Side-chain choices for a minibinder against an ArsR-type protein

This site on a Streptomyces HTH arsR-type domain-containing protein poses a mixed chemical problem. Arginine and lysine lie beside nonpolar patches and a tryptophan, so a binder must cover greasy surface while satisfying charges and hydrogen-bonding groups.

Target sequence: MATPLVRIPIETVSEGLCVPASPGPLIDRDEVELLTVRLKAMADQTRLQILHLIDRSPTGELCVCDLTESLDVAQPTVSRHLKILANAGLLRREQRGTWAWFSIRRDVLQDLGQRAFPRVADSASTCS

Starting minibinder, 86 residues: GEIMSLEEFKKVFKEKAQEEKETLRELYNEDPDDPETLIYVVDYMQSVMANFLGSKEELMRVERYHPEELTYEYYKNELLKVIKEN

The predicted pose of the binder on its target:
């Protein structure tokens, strides 16, 4: 498809002219690898449900038996999913006697949300 | 008789661990060099035992009644025997 030649006198208000900002530096390699590990750990239907159940629990923590009881697909792999989430730093594990209790690392999730996704556009003003 | 005796619990635990041997081996062998792997293996077997006993609360009751015998070390050692047998 042919593109018109460049001389098109489009009248724009002067306030619409911006100097493009440089894109800034890349995320540090180790940091982007960690963000990727964490996103991959969340990318599973069961693991999203585990995070949801822990988040909604009255105390903010659950043990493996609580999770096994609540999940419709009672898979022998709930412990495997918990390990994946904990190794990614998304869950905190606390051992109490024979039982391990899991809670959400909320600081980690907040950081992931701020750094792993494109920013939601604000009603920002135009360039000056 | 509401609380399972220690000897009956140990017998059932060993039987259930044998029934779950392939799952226990899969869980363990995903990361056998990580010392925390056994925590998740024990977690899984506690869910098996809780389901057998009817609830988490029933398992906790048995554990509280035998607190010096039904320990994490007991569970870990018994499950390692099952995982590593010929």
């Amino acid at each position: 498809m042919a593109t018109p030649l460049v001389r098109i006198p489009i009248e724009t208000v002067s306030e619409g002219l911006c100097v493009p900002a440089s894109p800034g530096p890349l995320i540090d390699r180790d940091e982007v690898e960690l963000l990727t590990v964490r996103l991959k750990a969340m990318a599973d239907q069961t693991r999203l449900q585990i995070l949801h159940l822990i988040d909604r629990s009255p105390t903010g923590e659950l043990c493996v038996c609580d999770l096994t009881e609540s999940l419709d697909v009672a898979q022998p792999t709930v412990s495997r999913h918990l390990k994946i989430l904990a190794n990614a730093g998304l869950l905190r594990r606390e051992q109490r006697g024979t039982w391990a209790w899991f809670s959400i690392r909320r600081d980690v999730l907040q950081d992931l949300g701020q750094r792993a996704f494109p920013r939601v556009a604000d009603s920002a003003s135009t360039c000056s | 008789g509401e609380i399972m005796s220690l000897e009956e619990f140990k017998k059932v635990f060993k039987e259930k661990a044998q029934e779950e041997k392939e799952t226990l081996r899969e869980l363990y062998n995903e990361d056998p060099d990580d010392p925390e792997t056994l925590i998740y293996v024990v977690d899984y077997m506690q869910s098996v035992m809780a389901n057998f006993l009817g609830s988490k609360e029933e398992l906790m009751r048995v554990e509280r009644y035998h607190p010096e015998e039904l320990t994490y070390e007991y569970y870990k050692n018994e499950l390692l025997k099952v995982i590593k047998e010929n």

All structures here are computed, and each outcome is a calculated assessment of the modelled interface rather than a measurement. Every round edits one binder residue in the incumbent, the best design so far.

Round 1. Problem: What does Y72L do in binder helix 4? Solution: It is predicted to improve binding greatly and is carried forward. Tyrosine rests against target T98, whereas leucine meets target Q95, and binder Y40 gains contact with target R93. A smaller, aliphatic side chain may fit this edge better.

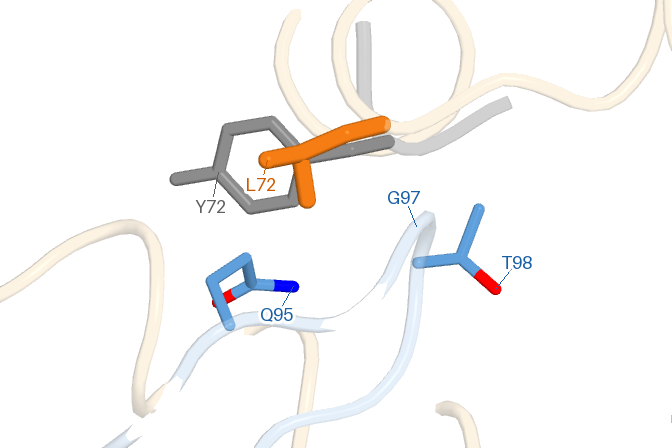
Y72L beside target Q95, G97 and T98, with the old side chain gray, the new one orange and target residues blue. Throughout, dashed lines are the polar contacts of just the one model drawn; only those that persist from model to model count as bonds in the text.

Round 2. Problem: How does Q46T fare in helix 2? Solution: Predicted binding is reduced, so Q46 stays. Both residues touch target W99, but only glutamine hydrogen-bonds to the backbone and side chain of target T98. Threonine probably lacks the reach.

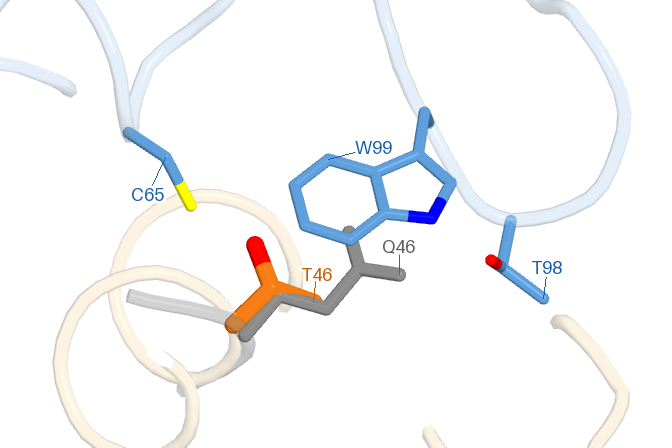
Q46T with target C65, T98 and W99.

Round 3. Problem: Does L72I, which moves the side chain's branch point, matter? Solution: It is predicted to be tolerated, and the incumbent keeps leucine. Isoleucine only grazes target Q95, G97 and T98, suggesting that aliphatic character matters more than close contact with Q95.

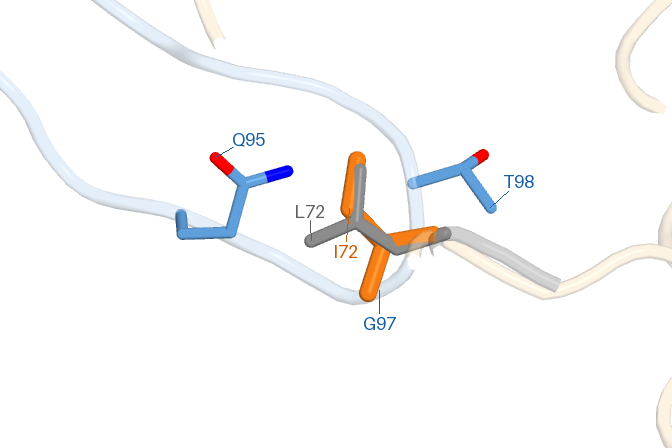
L72I with target Q95, G97 and T98.

Round 4. Problem: What follows from Y44L in helix 2? Solution: The variant is inferior by the score and is dropped. Tyrosine spans target Q75 and P76, while leucine reaches only P76. Binder T37 gains contact with target K83, apparently too little to replace the ring's broad coverage.

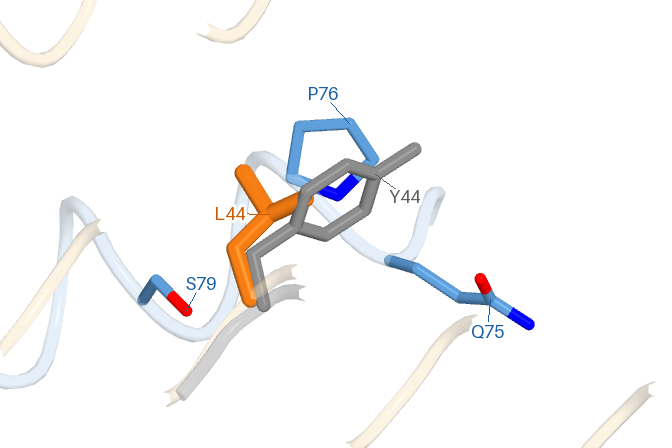
Y44L with target Q75, P76 and S79.

Round 5. Problem: What is the effect of D34Q, in the loop after helix 1? Solution: It is predicted to impair binding, and D34 remains. Neutral glutamine gives up the salt bridge to target K83 and merely brushes target N87. Although other contacts appear, including a bridge from binder E30 to K83, negative charge seems useful at this particular spot.

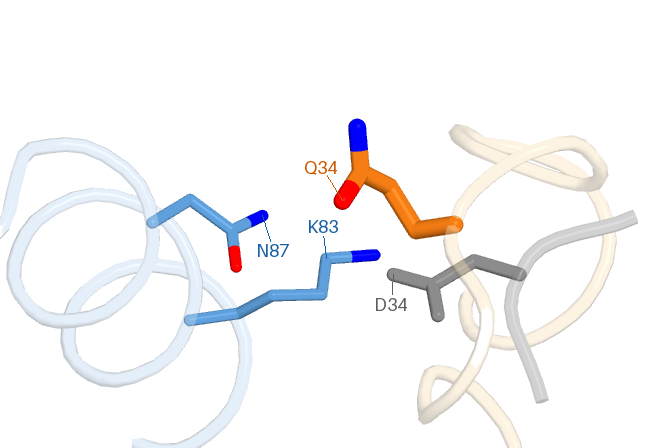
D34Q with target K83 and N87.

Round 6. Problem: How does Y40W in helix 2 compare with the incumbent? Solution: It is predicted to be damaging and is set aside. Tryptophan keeps tyrosine's contacts with target L82, K83, R93 and F102 and adds A86. The contacts do not explain the loss, though the larger ring may fit less comfortably.

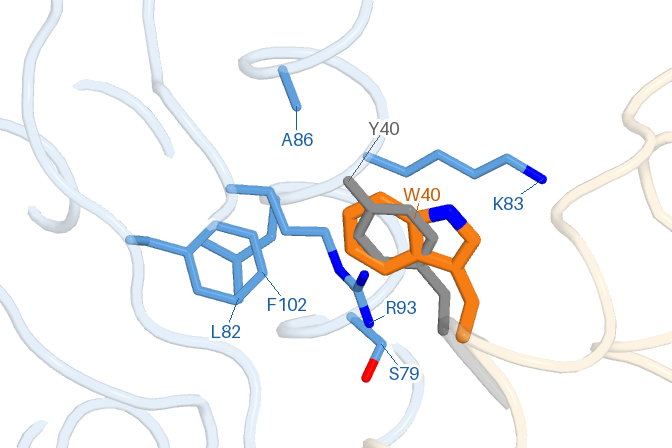
Y40W with target S79, L82, K83, A86, R93 and F102.

Round 7. Problem: What happens with M60F in helix 3? Solution: Predicted binding is reduced, leaving M60 in place. Methionine lies against target W99, which phenylalanine hardly reaches. A flexible chain may follow the indole surface more easily than a rigid ring.

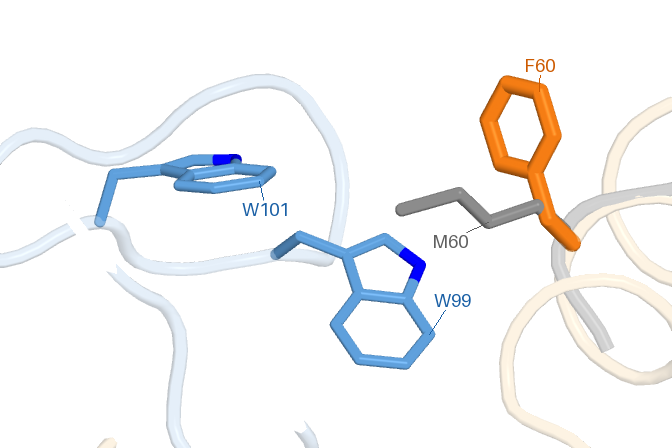
M60F with target W99 and W101.

Round 8. Problem: What does the aromatic-to-aliphatic edit Y40L do? Solution: It is predicted to impair binding severely, so tyrosine stays. Leucine retains target K83 but loses L82, R93 and F102. Binder D31 gains packing against K83, yet leucine seems too small to cover this patch.

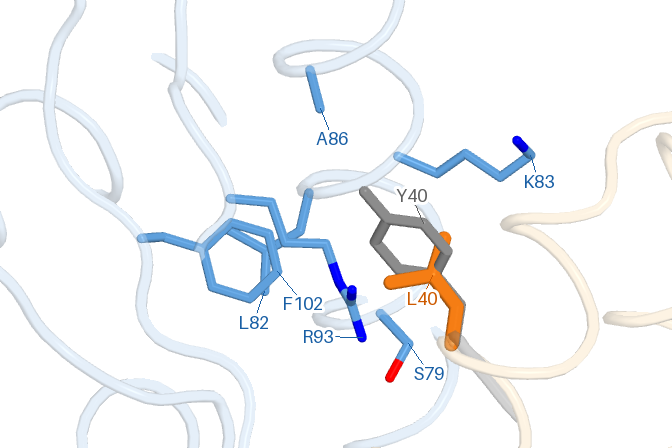
Y40L with target S79, L82, K83, A86, R93 and F102.

Round 9. Problem: How does L27S fare in helix 1? Solution: By the score it is inferior, and the incumbent stands. Leucine nestles against target P76 and R80, while serine only skims P76. A short polar group probably leaves the proline ring and arginine's hydrocarbon stem less covered.

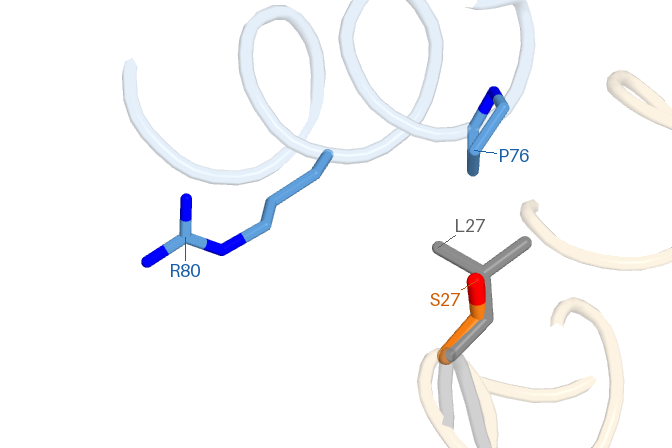
L27S with target P76 and R80.

Round 10. Problem: What comes of adding a negative charge with Y40D? Solution: Predicted binding is greatly reduced, and the edit is dropped. Aspartate touches target S79 and forms salt bridges with K83 and R93, but sacrifices the ring's packing, including that against target L82 and F102. Binder L27 also loses target R80, and binder D31 its bridge to K83. Charge pairing appears to be no substitute for aromatic bulk here.

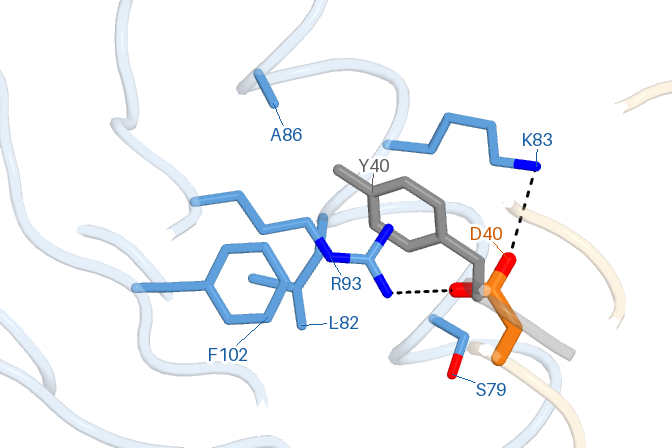
Y40D with target S79, L82, K83, A86, R93 and F102.

Round 11. Problem: Does shortening an acid in helix 3, E63D, make a difference? Solution: Predicted binding is essentially unchanged, so E63 stays. Either acid hydrogen-bonds to target T98 and W99. Binder Q46 loses its bond to the T98 side chain while binder L72 gains contact with T98, shifts that may offset each other.

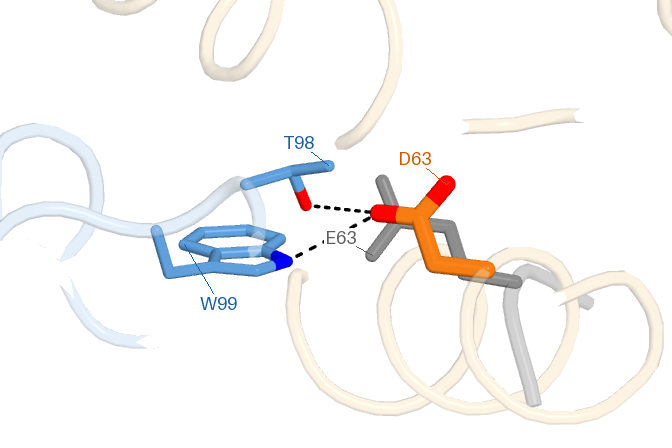
E63D with target T98 and W99.

Round 12. Problem: What does F52Y do in helix 2? Solution: It is predicted to be tolerated, without displacing the incumbent. Neither ring makes lasting contact with the target, so the added hydroxyl presumably has no partner there.

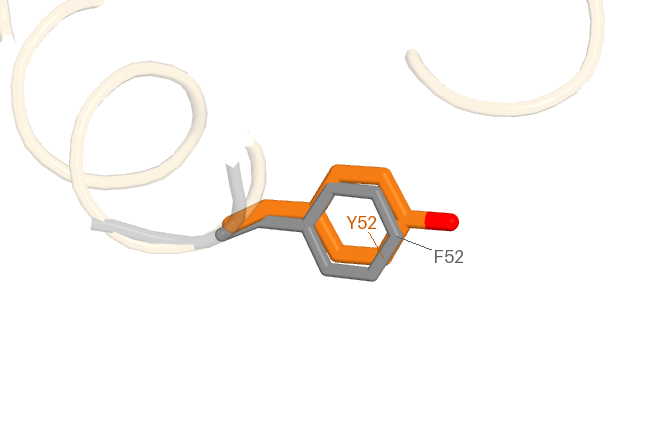
F52Y, with no target residue near enough to draw.

Round 13. Problem: How does L72E compare? Solution: It is predicted to be highly damaging, and leucine is retained. Glutamate still lies against target Q95, so contact alone does not explain the result. One possibility is the cost of stripping water from a charge with no countercharge.

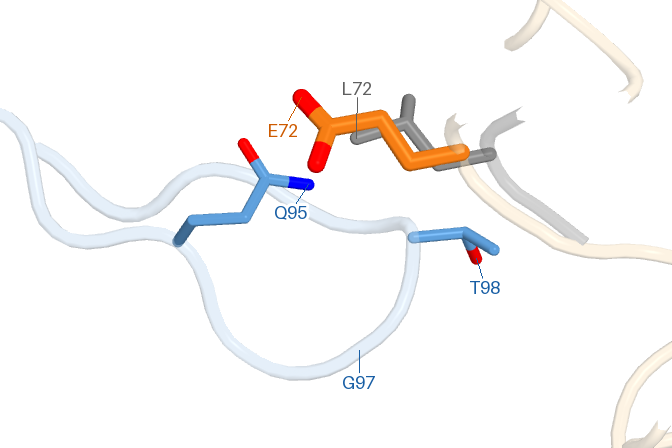
L72E with target Q95, G97 and T98.

Round 14. Problem: What follows from I39L in helix 2? Solution: It is predicted to be strongly advantageous and joins Y72L in the incumbent. Leucine keeps the packing against target R93 and adds a backbone hydrogen bond with it, while binder L72 gains target T98. Moving the branch away from the backbone may let the helix settle better against the target strand.

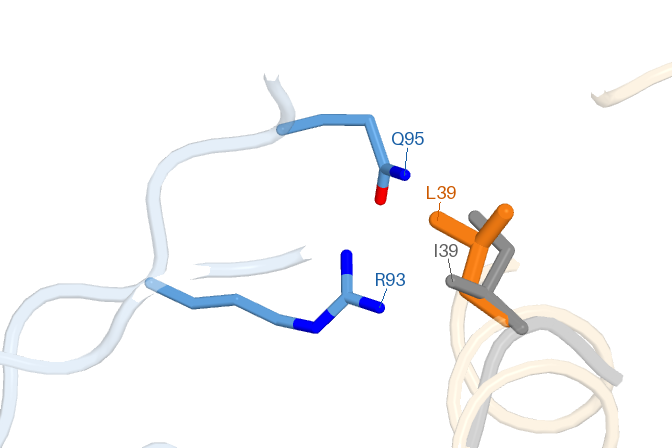
I39L with target R93 and Q95.

Round 15. Problem: What is the effect of L70M, in the loop before helix 4? Solution: Predicted binding is about the same, and L70 remains. Both side chains make only glancing contact with target T98, suggesting a peripheral position.

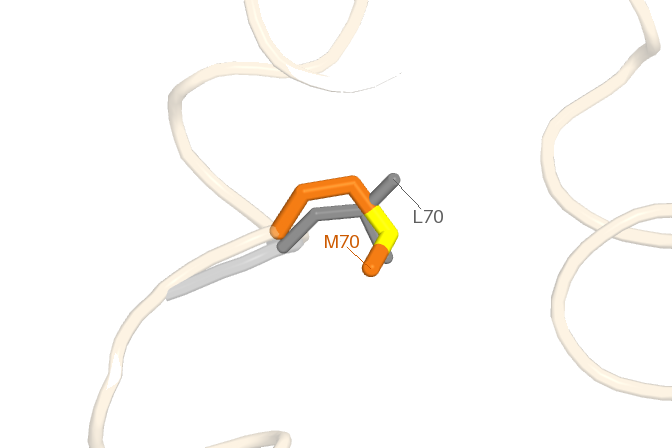
L70M, with no target residue close enough to show.

Round 16. Problem: How does K56H fare in helix 3? Solution: It is level with the incumbent by the score and is not kept. Lysine touches target C63, C65 and W99 and forms a salt bridge with D66. Histidine touches target C65, T68, E69 and W99 and hydrogen-bonds to E69. These contacts, with gains elsewhere such as a bridge from binder E26 to target R80, may balance the lost charge pair.

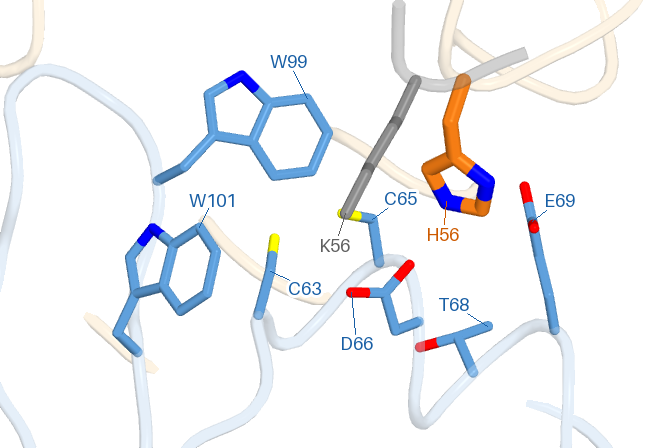
K56H with target C63, C65, D66, T68, E69, W99 and W101.

The best design of the series is I39L+Y72L, whose predicted binding is greatly improved over the start and whose interface is modelled with confidence.

Final sequence: GEIMSLEEFKKVFKEKAQEEKETLRELYNEDPDDPETLLYVVDYMQSVMANFLGSKEELMRVERYHPEELTLEYYKNELLKVIKEN

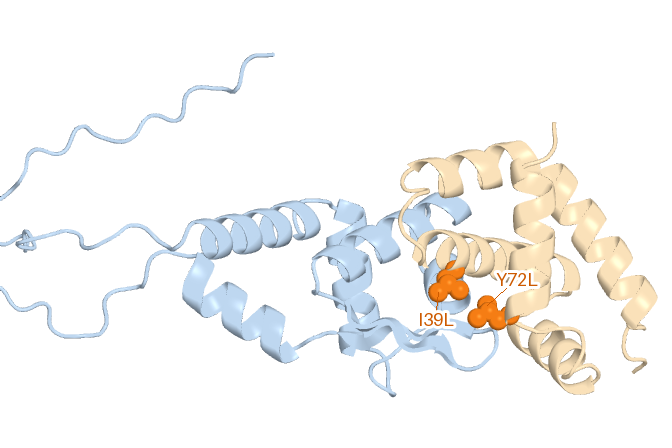
The final complex, with the target pale blue, the binder pale orange and the I39L+Y72L side chains as orange spheres.

What does this target want from a binder? The predictions favor leucine at binder position 39 against target R93, and leucine or isoleucine at 72 near target Q95 and T98. They favor tyrosine at 40 across target L82, K83, R93 and F102, with binder Y44 and L27 covering the surface around target P76. Near target T98 and W99, they favor glutamine's reach at 46 and flexible methionine at 60, and accept either acid at 63. Aspartate at 34 suits target K83, while binder positions 52, 56 and 70 tolerate the alternatives tried.

The largest predicted penalties come from leucine or aspartate at 40, tyrosine or glutamate at 72, and isoleucine at 39. The predictions also argue against tryptophan at 40, phenylalanine at 60, a neutral amide at 34, and the smaller side chains tried at 27, 44 and 46.